The target was a phage tail assembly chaperone from Roseovarius.

Target sequence: MTSFRFNPRPTTWVTVRLNVPAEDGPQVQTFRAKFLILPQEERNRLGTLDGKAGLEQVWLDWQEIADVDGKPIPYSDALRAELLEFDYVLLGVADAYARAMMGIEAKN

Starting minibinder sequence: QAIYESFLRIFFSAFRIYVRNNNIDVVPISQEEFIDIFIEYLKENDLDELLDYFLKSENEEVFDEFVKEDYEKLKKLQEKKKQ

Here is the predicted structure of the unmutated complex.
């Protein structure tokens, strides 16, 4: 039996799936995102923000985002803001966060 | 339900960017046609199962209110640009 270890900022890593526009039609691309786990009432307050601002409160880090040459791009707040100007990014990140939060609520 | 409202607002934020980038004219279409386009957009992005979860009976009124608000805002914005 493991002792309780309190983490006041719990996080989780999930796979984000993007439907990236391409010349031959949408292409599925993936990366890993670190999300802050918030209680439902705190998430409700984020819902009063626009979609980009809301996700910037909970999307904390990433792995496996690369440039056109396949070189990894490290996390930065500035690039996160740029990525969220694309509708397919905003939608894919939101979907991943929603599914993660619903999975957590279902277990509780 | 508050989780429903939070994600629906994000979905509409993405949809407005899509409408702008694809030059979709919503001025001549009805609210019902606007809803059909929005739902098709979500289905094309593999969100129909998540949408069904959000549209369980207790949330239908909230969905209608959000769609109406966003439709009217976008329609007025596009009407202004045509003047």
């Amino acid at each position: 039996m493991t002792s309780f270890r309190f983490n006041p900022r719990p996080t989780t890593w999930v796979t984000v799936r993007l439907n990236v526009p391409a010349e031959d039609g949408p292409q599925v691309q993936t990366f890993r995102a670190k999300f802050l786990i918030l209680p439902q009432e705190e998430r409700n307050r984020l819902g009063t923000l626009d979609g980009k601002a809301g996700l910037e409160q909970v999307w904390l880090d990433w792995q496996e985002i690369a440039d056109v040459d396949g070189k990894p791009i490290p996390y930065s707040d500035a690039l996160r803001a740029e990525l969220l100007e694309f509708d397919y990014v905003l939608l894919g990140v939101a979907d991943a966060y929603a599914r993660a939060m619903m999975g957590i609520e279902a277990k509780n | 339900q508050a989780i429903y409202e939070s994600f629906l607002r994000i979905f509409f934020s993405a949809f407005r960017i899509y409408v702008r980038n694809n030059n979709i004219d919503v001025v001549p279409i009805s609210q019902e046609e606007f809803i059909d386009i929005f739902i098709e957009y979500l289905k094309e992005n593999d969100l129909d199962e998540l949408l069904d979860y959000f549209l369980k009976s207790e949330n239908e009124e909230v969905f209608d209110e959000f769609v109406k608000e966003d439709y009217e805002k976008l329609k007025k914005l596009q009407e202004k640009k045509k003047q």

All structures and binding effects described here were predicted by computation, and none was measured.

The first variant combined F7H and Y41H. Phe7, in the binder's first helix, lay against target Tyr97 and Ala98, while Tyr41, in its second helix, hydrogen-bonded to target Asp87 and touched Leu91. Once both histidines were introduced, the binder was predicted to be much weaker, and the starting sequence remained the working design. The variant could not be placed reliably, perhaps because smaller, more polar rings covered these largely hydrophobic patches poorly.

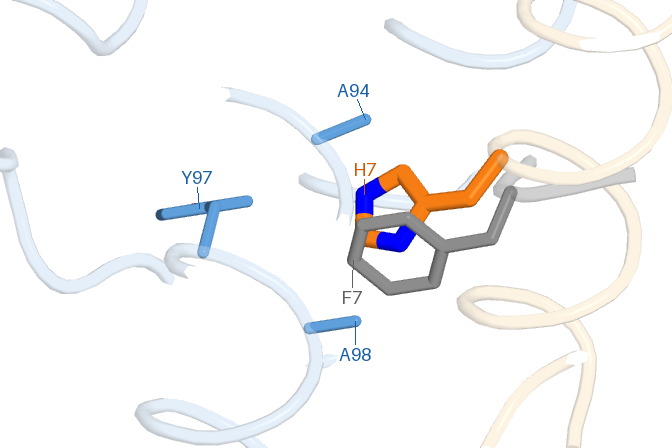
F7H overlaid on the earlier design's pose near target Ala94, Tyr97 and Ala98, with the old side chain gray, the new one orange and target residues blue. In every panel, a dashed line is a polar contact in that particular model; the text goes by what most predictions agree on, which may be fewer bonds.

Next came S6M and D46E. Ser6, in the first helix, hydrogen-bonded to the backbone of target Arg43, and the binder's loop residue Asp46 formed a salt bridge with target Arg17. The pair seemed to help predicted binding greatly, and this became the working design. Met6 reached target Leu46 and Tyr97, whereas Glu46 only grazed Arg17 and Asn19. Burying methionine against nonpolar side chains was the likelier benefit, though the substitutions were not tested separately.

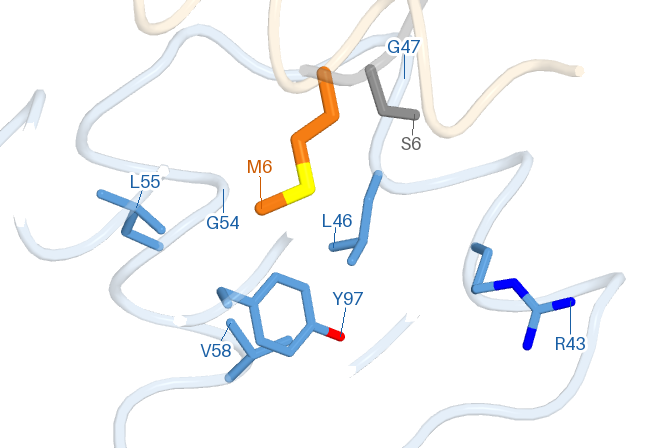
S6M with target Arg43, Leu46, Gly47 and Tyr97.

L42N and L47Y replaced two binder leucines: Leu42, in the second helix, brushed target Leu91, and Leu47, in the third, rested on Leu91 and Asp95. In the model, they rendered the binder far less sticky, and were dropped. Asn42 stayed marginal, while Tyr47 kept the old contacts and added a hydrogen bond to the backbone of target Gly92. The contacts did not explain the loss; the leucines may have supported the binder's own fold.

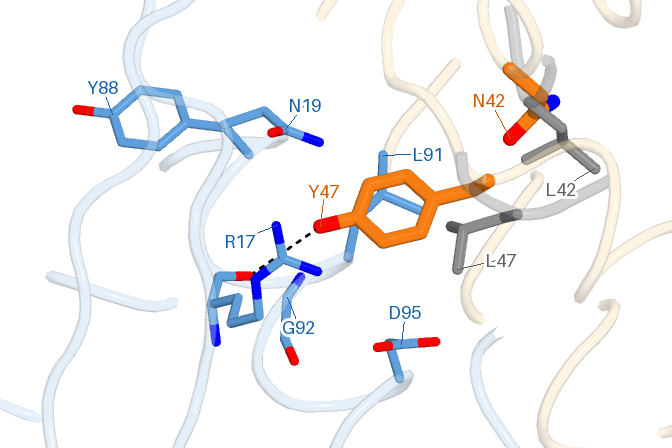
L47Y and L42N with target Leu91, Gly92 and Asp95.

Another variant carried Q1Y, L42Q and E49V. The binder's N-terminal Gln1 skimmed target Gln40, Leu42 skimmed Leu91, and Glu49, in the third helix, had no lasting partner. With these introduced, the computed binding became much weaker, and the working design stood. No dependable pose emerged. Since all three residues were peripheral, a second polar replacement of Leu42 again raised the possibility of disturbed packing within the binder.

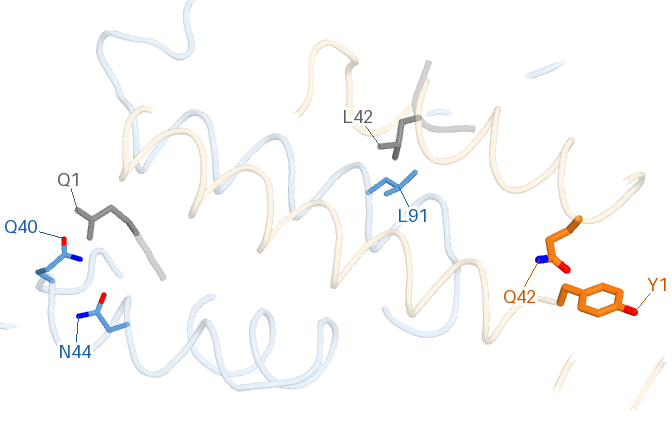
Q1Y and L42Q overlaid on the earlier design's pose, with target Gln40, Asn44 and Leu91.

F7L, I10M and E49D followed. In the first helix, Phe7 touched target Ala94, Tyr97 and Ala98, and Ile10 touched Gly51, Leu55, Leu90 and Ala94; Glu49 was still unpartnered. The set appeared to help binding in the prediction and became the working design. Leu7 retained only Ala98, Met10 lay across target Gly51, Gly54, Leu55 and Tyr97, and Asp49 formed a salt bridge with target Arg99. Flexible methionine may have suited the space left by the glycines, and the charge pair could also have contributed.

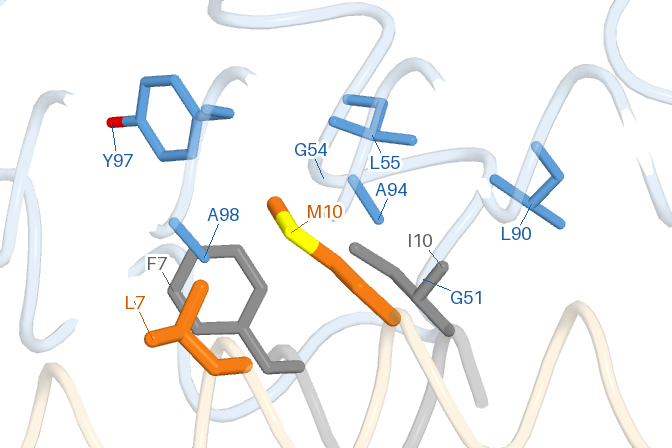
I10M and F7L with target Gly51, Gly54, Leu55, Tyr97 and Ala98.

F11L, A14D and E44W were tried together. In the first helix, Phe11 covered target Leu91, Ala94, Asp95 and Ala98, and Ala14 sat against Leu90 and Leu91; Glu44, in the second, just reached target Asn19. They rendered the modelled binder far less sticky and were discarded. The complex had no trustworthy pose. Plausibly, Asp14 forced a charge against leucines and near target Asp87, while Leu11 filled less space than the ring.

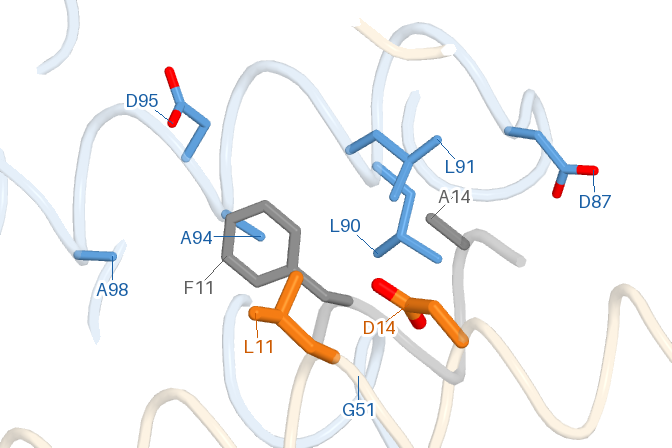
A14D and F11L with target Asp87, Leu90, Leu91, Ala94 and Ala98.

M10S and E46D shortened two binder side chains. Met10 spanned target Gly51, Gly54, Leu55 and Tyr97, and Glu46 by now paired with target Arg17. Once they were introduced, the binder was predicted to be weaker, so neither was kept. Ser10 made only glancing contacts, and Asp46 lacked the salt bridge. Serine probably left a hydrophobic hollow underfilled; the second change was harder to judge, since aspartate had reached Arg17 in the starting design.

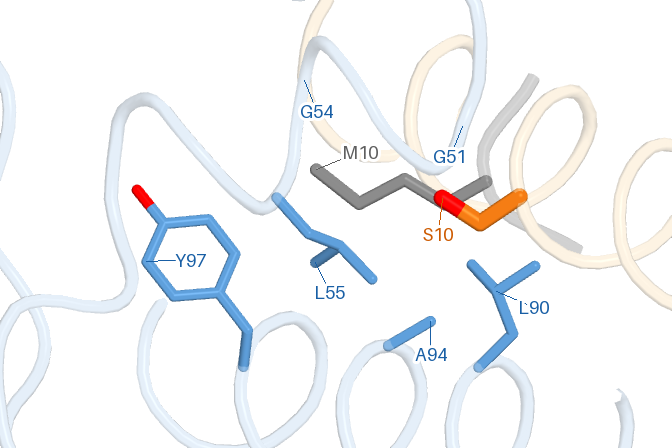
M10S with target Gly51, Gly54, Leu55 and Tyr97.

The next pair was M6T and Y41K. Binder Met6 leaned on target Leu46 and Tyr97, and Tyr41 engaged Asp87 and Leu91. These seemed to hurt predicted binding and were set aside. Thr6 kept Leu46 and hydrogen-bonded to the backbone of target Arg43 and Gly47, while Lys41 formed a salt bridge with Asp87. The new polar bonds apparently did not repay the lost packing against Tyr97 and Leu91.

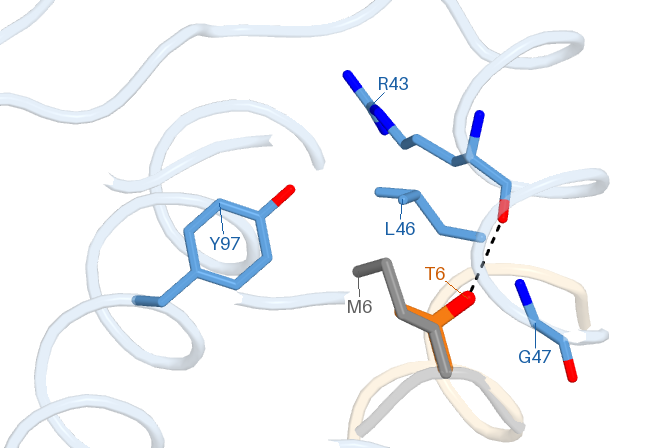
M6T with target Arg43, Leu46, Gly47 and Tyr97.

R9K and L47I each kept the same class of side chain. Arg9, in the first helix, hydrogen-bonded to the backbone of target Gly47, and Leu47 touched Leu91 and Asp95. In the prediction, they made the binder less sticky, leaving the working design unchanged. Both replacements preserved those contacts, so the cause was unclear, although beta-branched isoleucine generally suits a helix less well than leucine.

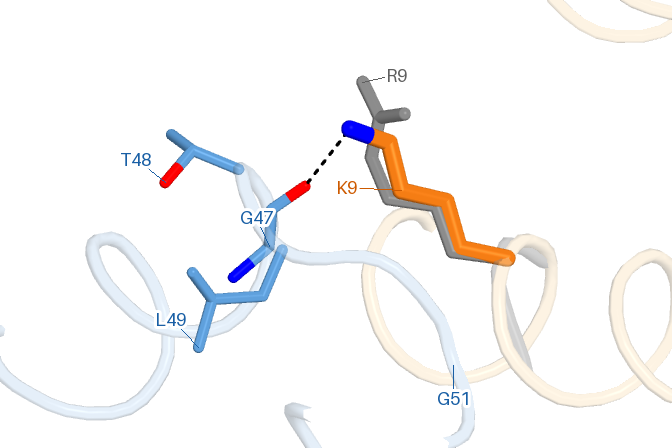
R9K with target Gly47, Thr48, Leu49 and Gly51.

I3L and I17L lay toward opposite ends of the first helix, where Ile3 met target Met101 and Glu105, and Ile17 met Glu85 and Asp87. With both introduced, the binder became tighter in the model, and this was the new working design. The leucines kept those partners, and Leu17 added target Leu90. Binder Leu7 also gained Tyr97 and Met102, though Tyr41 lost its hydrogen bond to Asp87. Slightly different seating of the helix may have improved its packing.

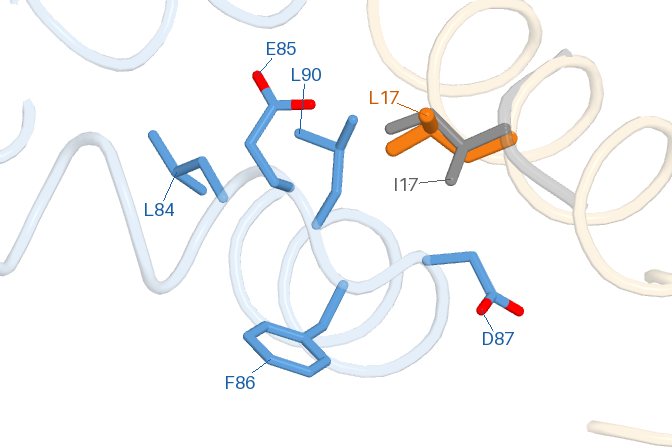
I17L with target Glu85, Asp87 and Leu90.

Q1S and A2P altered the binder's N-terminus, where Gln1 had no persistent contact and Ala2 touched target Asn44. The pair seemed binding-neutral in the prediction and was not adopted. Ser1 stayed free and Pro2 met target Gln40, Arg43 and Asn44, but binder Ser13 and Arg16 lost their bonds to target Asp50. Proline is often tolerated at the start of a helix, and the gains and losses may have cancelled.

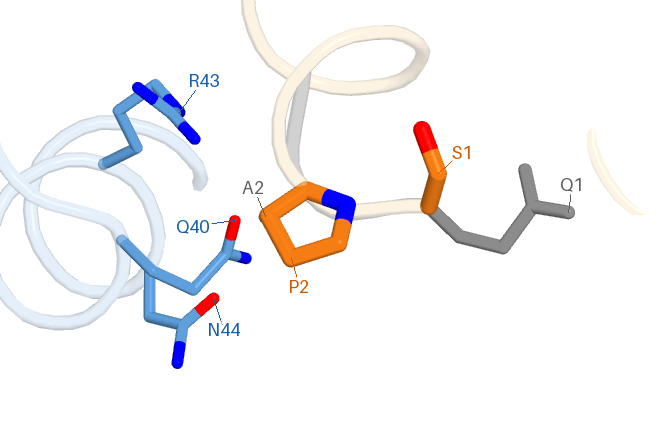
A2P and Q1S with target Gln40, Arg43 and Asn44.

A14L, L47F and L50I were all hydrophobic exchanges. Binder Ala14 faced target Leu90 and Leu91, Leu47 faced Leu91 and Asp95, and Leu50, in the third helix, touched Asp95, Arg99 and Met102. They rendered the binder much less sticky in the model and were abandoned. Leu14 and Phe47 kept the same partners, while Ile50 touched Asp95 and Ala98, losing Arg99 and Met102. Extra bulk around target Leu91 may have spoiled a close fit.

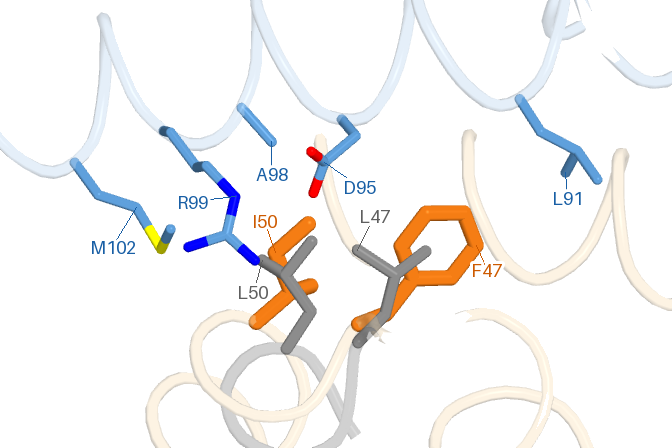
L50I and L47F with target Leu91, Asp95, Ala98, Arg99 and Met102.

E5L and L17I both fell in the first helix, where Glu5 grazed target Gly47 and Leu17 touched Glu85, Asp87 and Leu90. Once they were introduced, the binder was predicted to be neither tighter nor weaker, and the working design was retained. Leu5 found no stable partner. Ile17 gave up Leu90, while binder Tyr41 regained its bond to Asp87, suggesting that either isomer could serve at position 17.

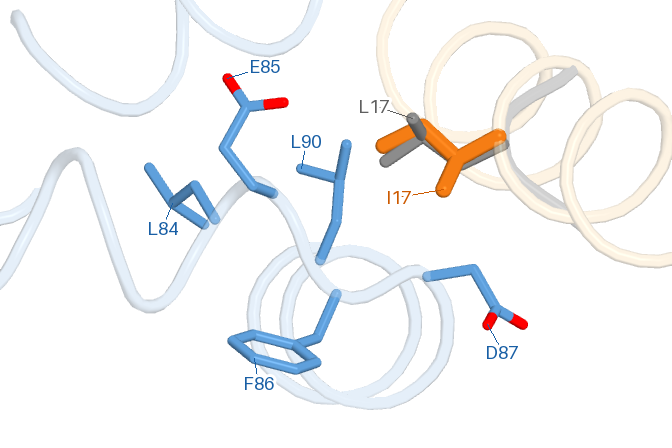
L17I with target Glu85, Asp87 and Leu90.

R9S, S13N and D49W changed three polar binder residues. Arg9 bonded to the backbone of target Gly47 and touched Thr48; Ser13, a helical turn along, hydrogen-bonded to Asp50 and the Gly51 backbone; and Asp49 paired with Arg99. The set appeared to hurt predicted binding severely and was rejected. Ser9 bonded instead to the backbone of target Leu49 and Gly51, Asn13 touched Gly51 and Leu90 without hydrogen bonds, and Trp49 lay against Ala98, Arg99 and Met102. The added packing presumably could not replace the bonds to Asp50 and Arg99.

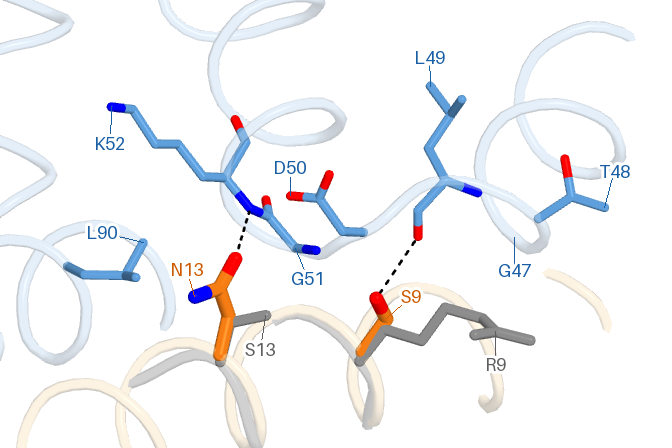
S13N and R9S with target Gly47, Leu49, Asp50, Gly51 and Leu90.

F11R and R16H came next, both in the first helix. Phe11 covered the patch around target Leu91 and Ala94, and Arg16 formed a salt bridge with target Asp50. The substitutions left the binder far less sticky by computation and were not kept. No convincing pose was found. Arginine probably brought charge into a mostly nonpolar site, while the shorter, largely neutral histidine would struggle to maintain the salt bridge.

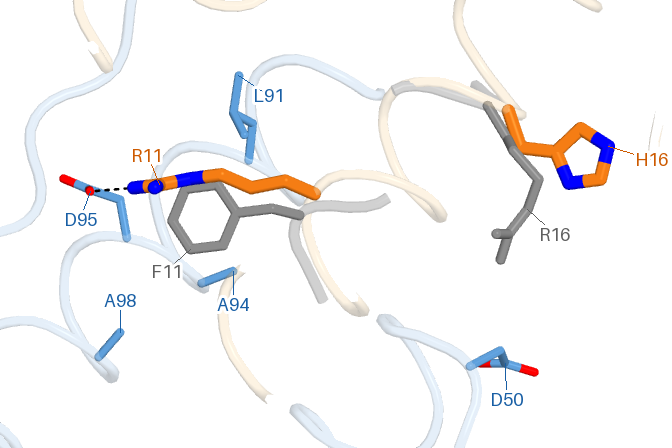
F11R and R16H with target Asp50, Leu91, Ala94, Asp95 and Ala98.

F11M was paired with L50I. Binder Phe11 contacted target Leu91, Ala94, Asp95 and Ala98, and Leu50 contacted Asp95, Arg99 and Met102. With these introduced, the modelled binder became weaker, and the working design stayed. Met11 held only Leu91, and Ile50 merely brushed Arg99. Hydrophobicity alone seemed insufficient, with the broad ring and leucine's shape each covering more of the target helix.

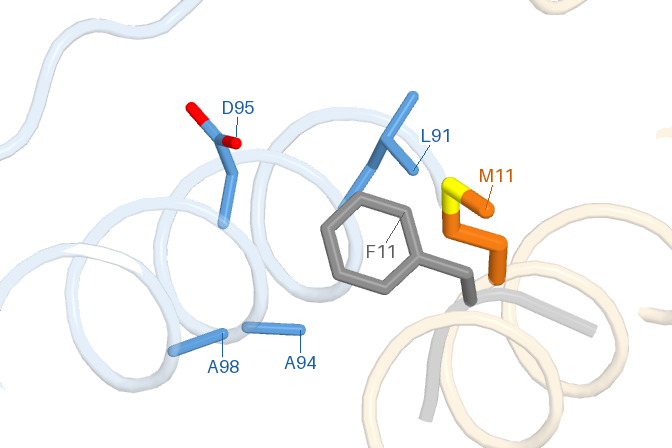
F11M with target Leu91, Ala94, Asp95 and Ala98.

A14E and Y41K put charges where binder Ala14 touched target Leu90 and Leu91, and Tyr41 touched Leu91. They seemed to hurt predicted binding badly and were dropped. The binder could not be positioned with confidence. Since Y41K had appeared earlier in a variant with a milder loss, suspicion fell on Glu14, which, like aspartate, would sit beside leucines and acidic Asp87.

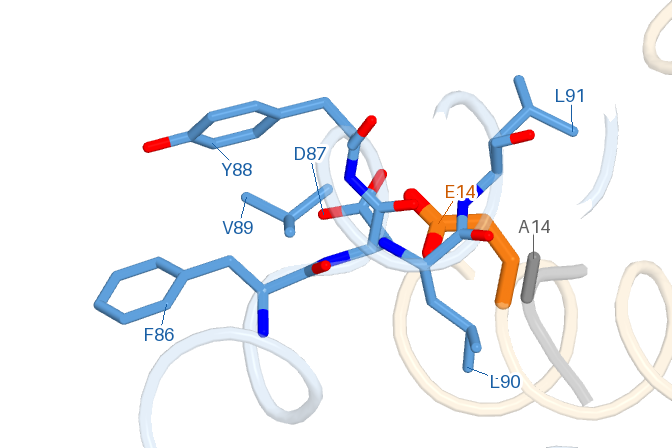
A14E overlaid on the earlier design's pose, with target Asp87, Leu90 and Leu91.

The best design overall therefore carried I3L, S6M, F7L, I10M, I17L, D46E and E49D. It was predicted to bind far better than the start, with a confidently modelled interface.

Final sequence: QALYEMLLRMFFSAFRLYVRNNNIDVVPISQEEFIDIFIEYLKENELDDLLDYFLKSENEEVFDEFVKEDYEKLKKLQEKKKQ

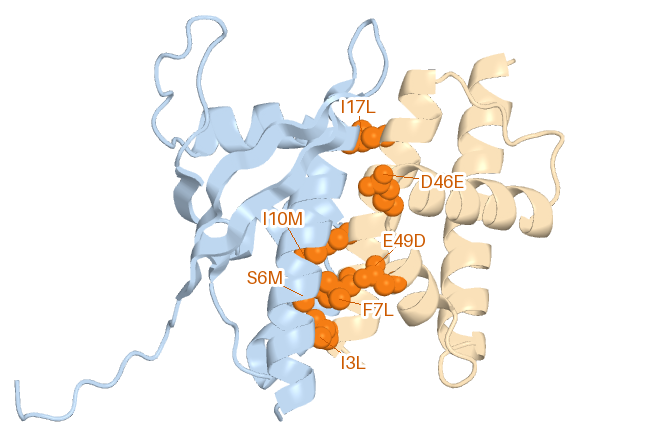
The whole final complex, with the target pale blue, the binder pale orange and side chains that differ from the start as orange spheres.

Although no substitution was tested alone, the predictions favored a hydrophobic face along the binder's first helix. They preferred methionine at positions 6 and 10, reaching target Leu46, Leu55 and Tyr97; leucine at 3 and 7, near Met101 and Met102; phenylalanine at 11, over Leu91 and Ala94; a small alanine at 14; and leucine or isoleucine at 17. Binder Tyr41, Leu47 and Leu50 extended that cover from target Leu91 to Met102.

Around this face, the predictions favored complementary polar groups: binder Arg9 against the target's Gly47 backbone, Ser13 and Arg16 against Asp50, Glu46 against Arg17, and Asp49 against Arg99. Binder positions 1, 2 and 5 appeared tolerant. The models argued against charge at 11 or 14, bulk at 14 or 47, short polar residues at 6 or 10, and replacing Tyr41, Leu42 or Leu50, even when a variant offered a new hydrogen bond or salt bridge.